# Designing a minibinder against a Lewinella STAS/SEC14 protein

The target is a STAS/SEC14 domain-containing protein from Lewinella sp. W8.

Target sequence: MIMLTILQADFRCIHYRVAGKVGSADIDLLFQTINPLYQRHGEVNLLSEVPRFRGYASLWAMIKVLRNEPTLLWKAHKYALVTDDQRLQRLFSLAARLLPRPAVKVFSLQQLNAAKNWLTSN

Starting binder: DDDDDEEALIRLLAEEGNEDYADEYLDRFERVVERLRERLEEEEESVERVVARFAALFSRILFKLSQ

A model of the two together, with the target as the first chain:
Amino acid sequence: MIMLTILQADFRCIHYRVAGKVGSADIDLLFQTINPLYQRHGEVNLLSEVPRFRGYASLWAMIKVLRNEPTLLWKAHKYALVTDDQRLQRLFSLAARLLPRPAVKVFSLQQLNAAKNWLTSN
Amino acid sequence: DDDDDEEALIRLLAEEGNEDYADEYLDRFERVVERLRERLEEEEESVERVVARFAALFSRILFKLSQ
């Protein structure tokens, strides 16, 4: 069952939602959406809405993200994580502190519109 | 030693059924991240190598947090 849904993909912004366990097919769908927009515009903005994250279906699915698309971090210009999971918030905030790219910002589920505004701001 | 937190984190991540250690994973990872920042800032390590080390640990921690 696919637990990653592409809710909106326009210009260079992709809103996707993760509600459950992420499988290899979910990762394929995400990159199949990202890559054409990146090729066309040189960068993409990502809104990752995560109301329920129940992990990866396998360690291989997670490794697939890191090895088959090793430049994902360089393809994204802004990355917004929208979740109430405090451990995910803490983990992704460390990415914001270390990585020169993308700009990473973390929001609660009630702050979805603020995340959208941040992704479209100057 | 400089890599003690990273080695301890790797050992903790290799153990099964350790969801009770989530705060320790994050605490140790935070210290590893600070050291990677320092090495980047002092130009002791390339951006590519720092990102690779970060991504490997990040993904393993993310997996553990989901259990």
């Amino acid at each position: 069952m696919i637990m990653l849904t592409i809710l909106q993909a326009d210009f260079r912004c992709i809103h996707y939602r993760v509600a459950g366990k992420v499988g290899s097919a979910d990762i394929d769908l995400l990159f199949q959406t990202i890559n054409p927009l990146y090729q066309r515009h040189g960068e993409v903005n990502l809104l990752s809405e995560v109301p329920r994250f129940r992990g990866y279906a396998s360690l291989w699915a997670m490794i697939k993200v890191l090895r088959n698309e090793p430049t994902l971090l360089w393809k994204a210009h802004k990355y917004a994580l929208v979740t109430d999971d405090q451990r995910l918030q803490r983990l992704f905030s460390l990415a914001a502190r270390l990585l020169p790219r993308p700009a990473v910002k973390v929001f609660s589920l009630q702050q979805l519109n603020a995340a959208k505004n941040w992704l479209t701001s100057n | 030693d400089d890599d003690d937190d990273e080695e301890a984190l790797i050992r903790l991540l290799a153990e099964e059924g350790n969801e009770d250690y989530a705060d320790e994973y994050l605490d140790r990872f935070e210290r590893v991240v600070e050291r990677l920042r320092e090495r980047l800032e002092e130009e002791e390590e390339s951006v590519e190598r720092v990102v690779a080390r970060f991504a490997a640990l990040f993904s393993r921690i993310l997996f553990k947090l989901s259990q």

Every structure and binding outcome here is a prediction, with no laboratory measurement behind it.

1. With F58->L + S59->M, both in the binder's third helix, computed binding goes down. F58 lies against the target's L91 and F92, while the smaller leucine reaches only L91. Methionine extends position 59 from target L66 to Y56 and V65, but other contacts slip. The starting design remains the incumbent.

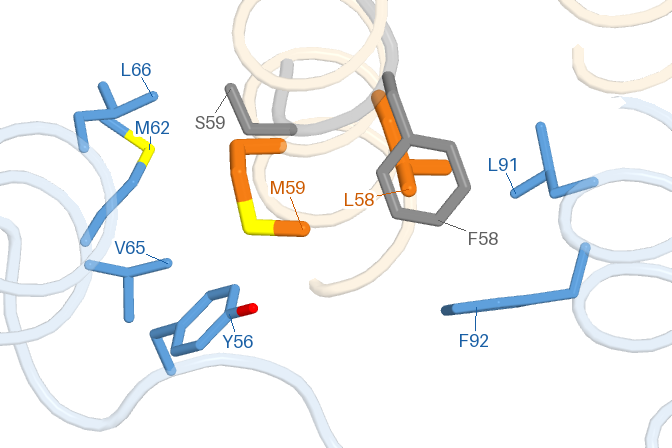
S59->M and F58->L near target Y56, V65, L66, L91 and F92, with old side chains gray, new ones orange and the target blue. Throughout, dashed lines are the polar contacts of just the one model drawn; some don't hold up in repeat predictions, and the text doesn't count them.

2. A22->S + L62->I is strongly disfavored by the calculation, which cannot place the mutant reliably. In the incumbent, A22 touches target R87, and L62 nestles among target F53, Y56 and L91. Isoleucine branches closer to the backbone and may fit that hydrophobic spot poorly, though the serine could also contribute.

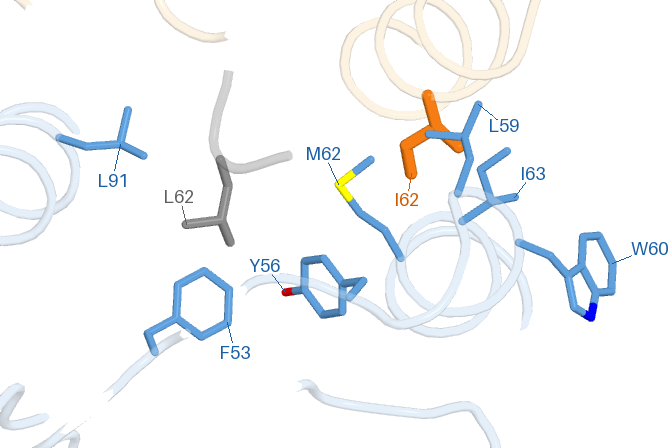
L62->I, overlaid on the earlier pose, near target F53, Y56 and L91.

3. Computed binding falls sharply for A55->P + L62->Q, and the binding mode becomes uncertain. A55 has no steady target contact, but proline could disrupt the third helix. Glutamine would put a polar amide among the hydrophobic groups that surround L62. Either could explain the loss.

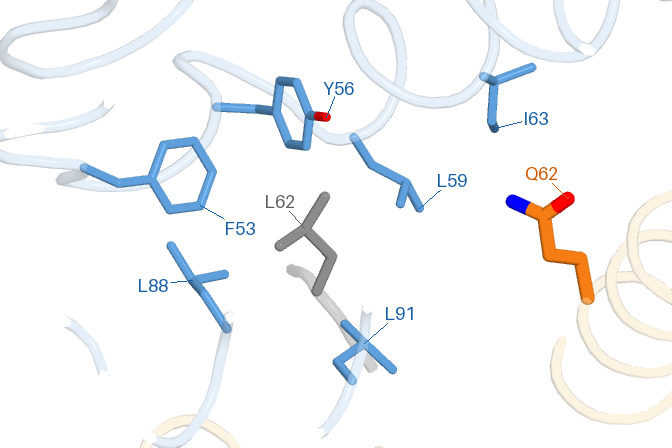
L62->Q, overlaid on the earlier pose, near target F53, Y56 and L91.

4. E30->D + V33->P + E34->S, in the second helix, sends computed binding far down and leaves no dependable pose. The incumbent's E30 forms salt bridges with target R90 and R97, V33 rests on target L94 and L98, and E34 has no steady partner. Proline, which lacks a backbone hydrogen-bond donor, is the likeliest cause.

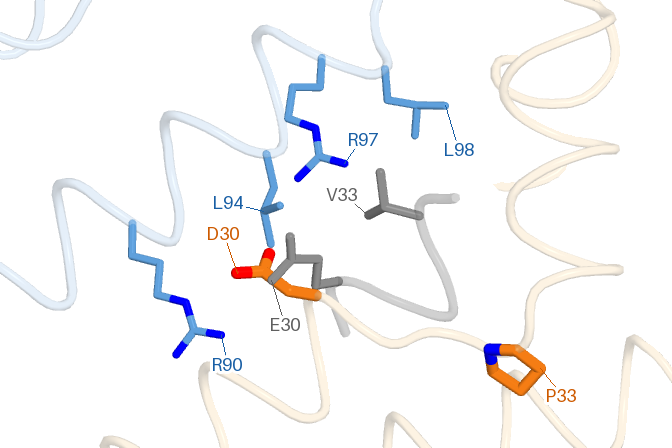
E30->D and V33->P, overlaid on the earlier pose, near target R90, L94, R97 and L98.

5. The calculation heavily disfavors L26->Q + L36->M + F58->H and finds no convincing placement. Binder L26 and F58 normally share target L91, while L36 meets target L98. Making two of L91's partners more polar plausibly weakens the hydrophobic center of the interface.

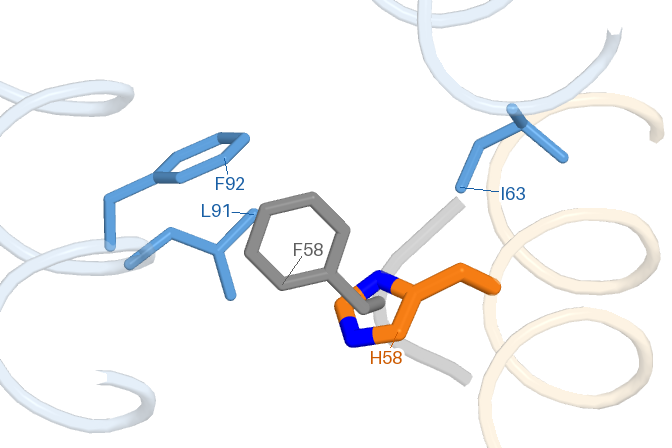
F58->H near target I63, L91 and F92.

6. F29->L + E30->D + R60->I leaves computed binding about level, so the incumbent stays. Leucine at 29 keeps target L94 but loses L91. The shorter aspartate still pairs with target R90 and R97, which supports blaming trial 4 on another replacement. Position 60 makes no steady contact in either form.

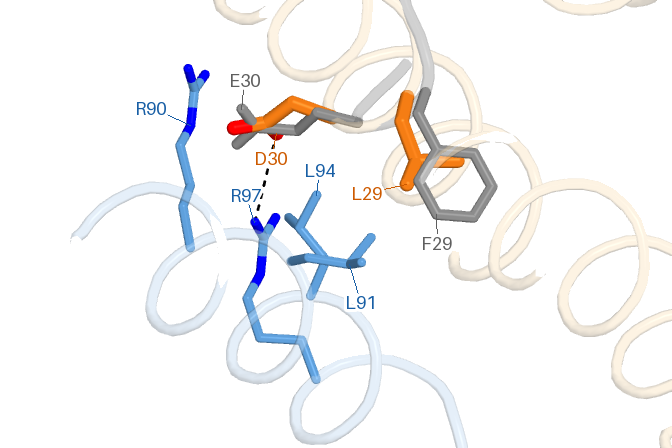
E30->D and F29->L near target R90, L91, L94 and R97.

7. Computed binding hardly moves with E34->Q + R37->E, and the mutant is set aside. Reversing the charge at 37 turns a likely repulsion from target R97 into a salt bridge, but gives up contact with target L98. These may cancel. The new Q34 only grazes R97.

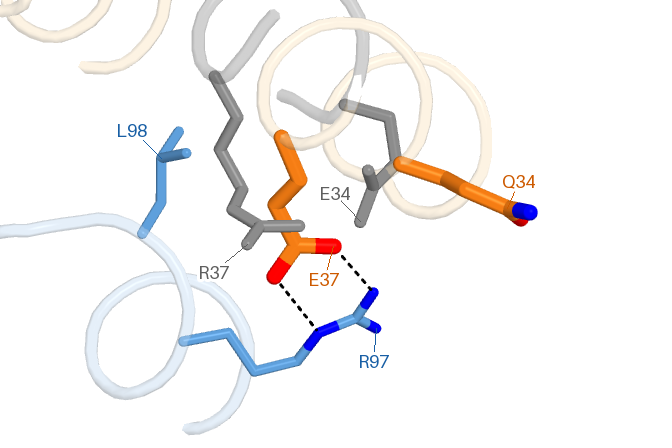
R37->E and E34->Q near target R97 and L98.

8. V33->Y + S59->Y is disfavored by the calculation. Tyrosine at 59 adds target V65 and E69 to the existing L66 contact. At 33, however, the ring loses target L94, and binder L36 parts from target L98. The extra bulk may unseat the second helix.

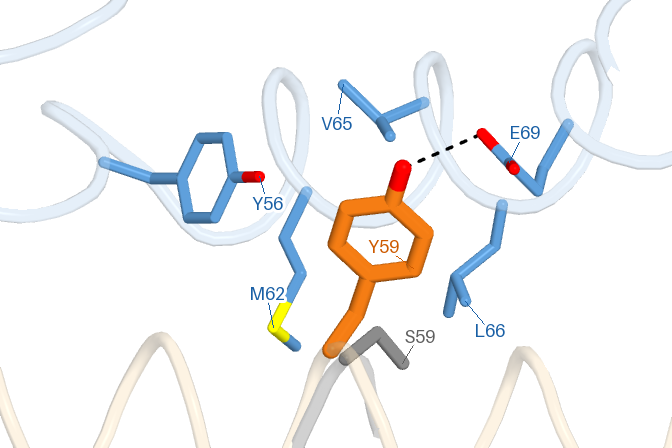
S59->Y near target V65, L66 and E69.

9. For V47->M + F58->Y + R60->K, computed binding drops. Methionine reaches target W74 and P100, and position 60 still has no steady partner. Tyrosine at 58 keeps target L91 but loses F92, and the binder's L36 and F54 lose target L98 and L99, respectively. The peripheral gains apparently fail to compensate.

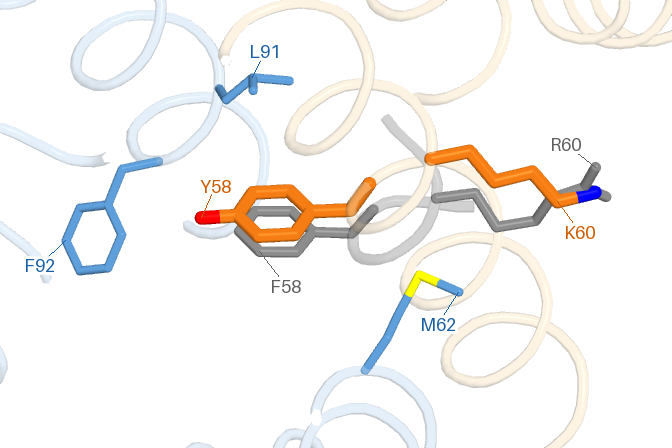
F58->Y and R60->K near target M62, L91 and F92.

10. With F54->L + S59->H, computed binding goes up, making this mutant the incumbent. Where serine touched only target L66, histidine hydrogen-bonds to Y56 and E69 and also contacts M62 and V65. Its compact, polar ring seems suited to this mixed surface. Leucine at 54 gives up target L94 but keeps A95, L98 and L99, while binder F29 and F58 now reach A95 too. Neither replacement is tested alone, so they share the credit.

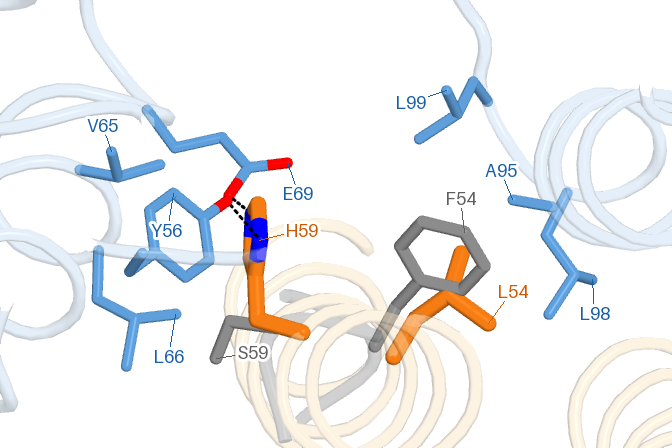
S59->H and F54->L near target Y56, E69, A95, L98 and L99.

11. The calculation is roughly indifferent to L54->A + F58->Y, and the incumbent stands. Alanine sheds target A95 and L99 and just brushes L98, so bulk at 54 appears dispensable here. Tyrosine retains target L91, F92 and A95. Compared with trial 9, this suggests that its fit depends on its surroundings.

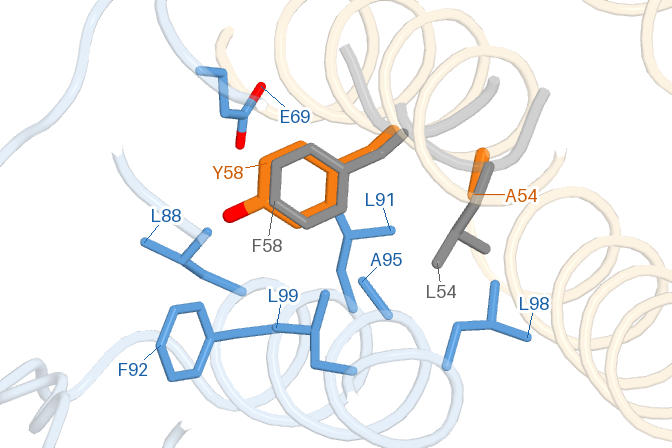
F58->Y and L54->A near target L91, F92, A95, L98 and L99.

12. L36->I + L65->F brings computed binding down steeply. Position 36 still meets target L98 and position 65 still meets target R87, but the backbone hydrogen bond to R87 disappears. Binder H59 also loses its hydrogen bond to target Y56 and its contact with M62. The larger ring may shift the third helix.

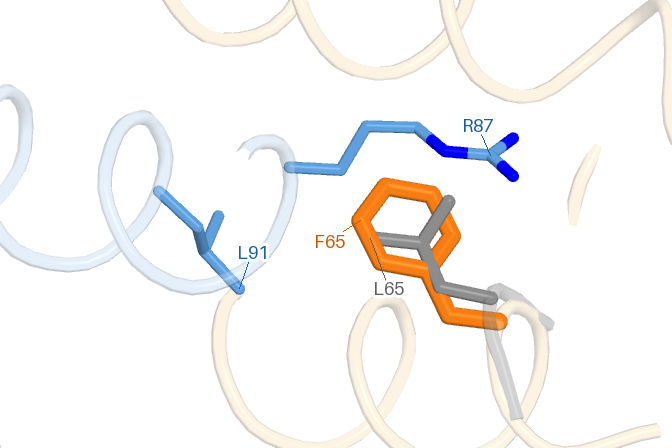
L65->F near target R87 and L91.

13. A22->K + F29->L + E34->L is strongly disfavored by the calculation, with no trustworthy pose. Lysine would bring positive charge near target R87, which A22 only skims. Leucine at 34 removes the incumbent's salt bridge to target R97. F29 covers target L91, L94 and A95, but leucine was tolerated there in trial 6, so the charge changes are more suspect.

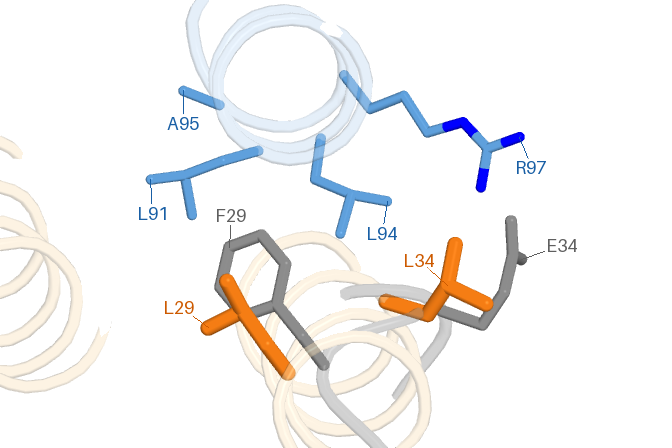
F29->L and E34->L near target L91, L94, A95 and R97.

14. Computed binding plunges with L26->W + D27->E + F58->W, and the mutant's placement is unresolved. L26 and F58 both sit against target L91, where two tryptophans may be too bulky. Glutamate preserves the charge that D27 offers target R90, making it the mildest replacement.

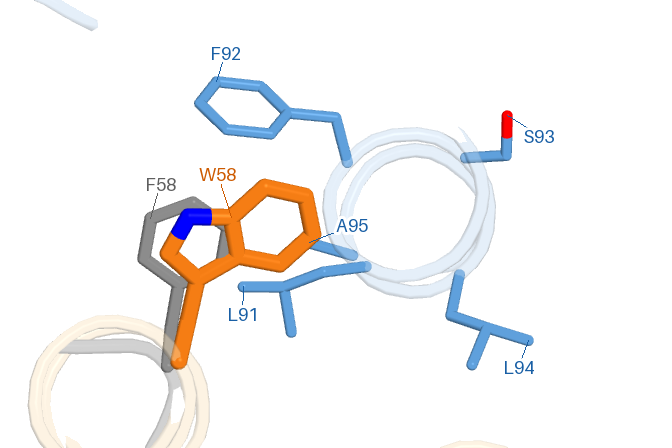
F58->W, overlaid on the earlier pose, near target L91, F92 and A95.

15. D27->L + L40->F lowers computed binding. Leucine cannot maintain the salt bridge to target R90 and makes only glancing contact with it. Phenylalanine loses position 40's faint contact with target L98. Both replacements add hydrophobic surface that finds little to cover, which may be part of the cost.

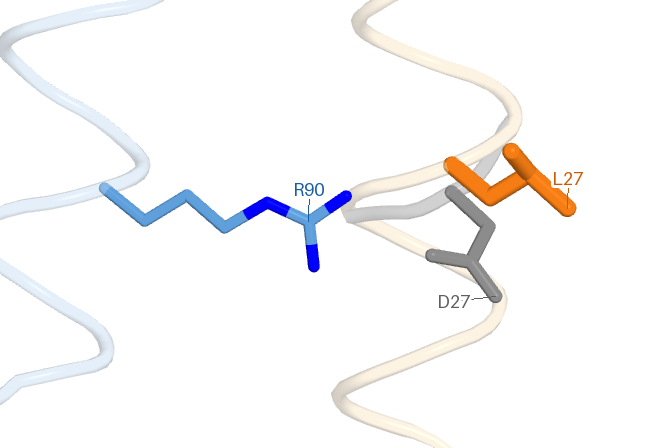
D27->L near target R90.

16. A55->L + R60->V + F63->D is favored by the calculation and becomes the incumbent. F63 has had no steady contact since trial 10, whereas aspartate accepts a hydrogen bond from the backbone of target Y56 and touches Y56 and M62. Leucine at 55 firms up a marginal contact with target E69, and valine at 60 grazes target M62. The hydrogen bond is an appealing explanation, though all three may contribute.

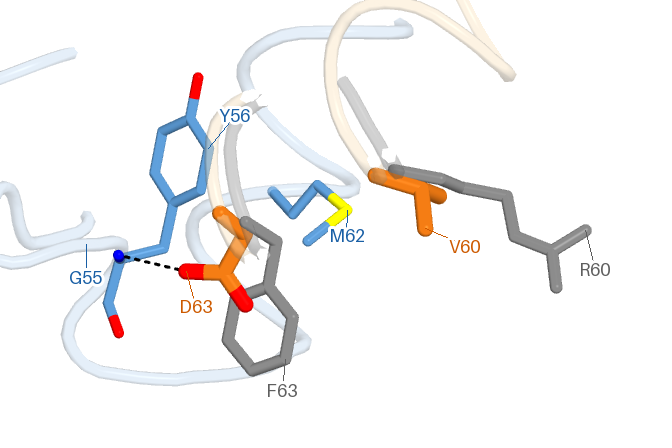
F63->D and R60->V near target G55, Y56 and M62.

17. Under D63->Y + L65->Q, computed binding declines. Tyrosine touches target Y56, L59 and M62 but forfeits the hydrogen bond to Y56's backbone. Glutamine at 65 loses both the side-chain contact and the backbone hydrogen bond with target R87. A new salt bridge from binder D23 to R87 apparently does not make up for them.

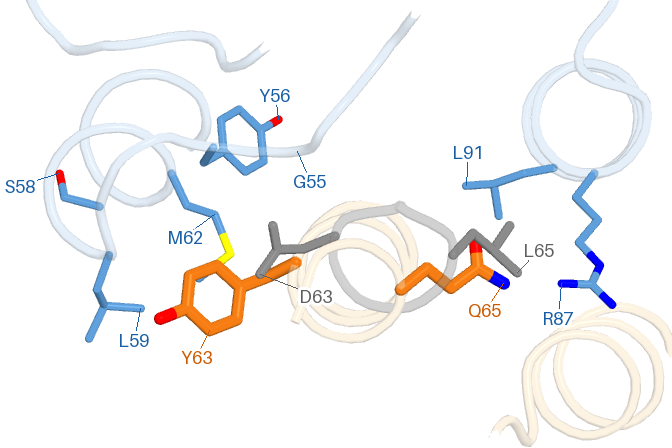
D63->Y and L65->Q near target Y56, L59, M62 and R87.

18. D27->E + E30->Q + A56->V leaves computed binding essentially unchanged, and the incumbent holds. Both positions 27 and 30 lose their salt bridges, although Q30 hydrogen-bonds to target R90 and still touches L94. Valine at 56 sits more firmly against target L66 and may offset the loss. Losing D27's bridge may therefore not fully explain trial 15.

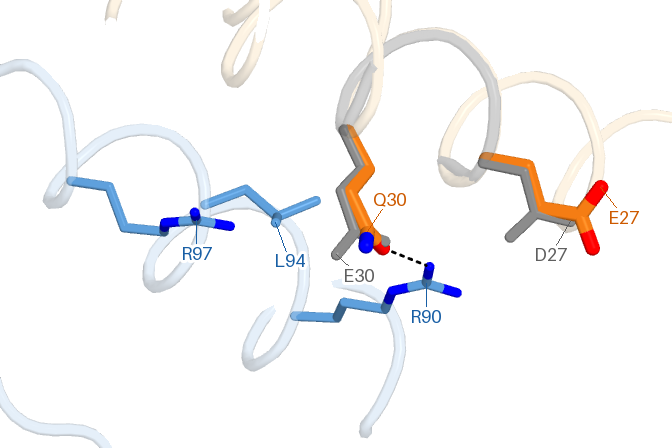
E30->Q and D27->E near target R90, L94 and R97.

The best design is the mutant from trial 16, which carries F54->L + A55->L + S59->H + R60->V + F63->D. Its interface is confidently modelled, and its computed binding exceeds that of the starting design.

Final binder: DDDDDEEALIRLLAEEGNEDYADEYLDRFERVVERLRERLEEEEESVERVVARLLALFHVILDKLSQ

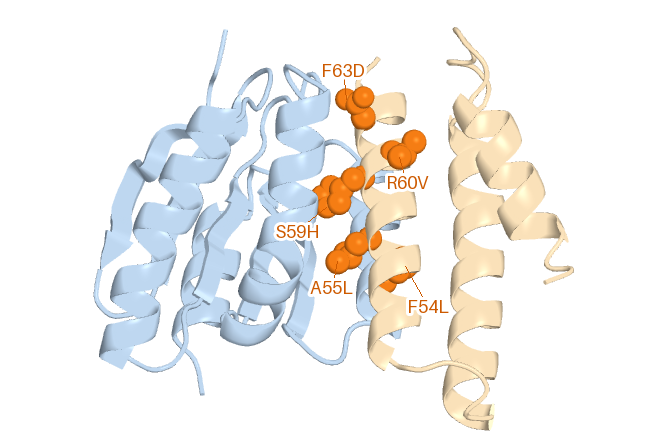
The final complex, with the target pale blue, the binder pale orange and side chains that differ from the start as orange spheres.

The predictions favor a binder that covers the target's hydrophobic stretch from L91 to L99. Binder L26, F29, F58, I61 and L62 surround L91, while V33, L36 and L54 meet L98. Leucine is the best-supported choice at 26, 62 and 65, and phenylalanine, or sometimes tyrosine, at 58. Positions 29 and 54 can accept smaller side chains.

At the edges, the predictions favor polar groups with specific partners: histidine at 59 for target Y56 and E69, and aspartate at 63 for Y56's backbone. Acids at 27 and 30 suit target R90 and R97, although their salt bridges seem negotiable.

Since every mutant combines replacements, the warnings are inferences. The calculations argue against prolines within the binding helices, tryptophan or polar replacements around target L91, positive charge beside target R87, and replacements at binder 65 that cost its backbone hydrogen bond to R87.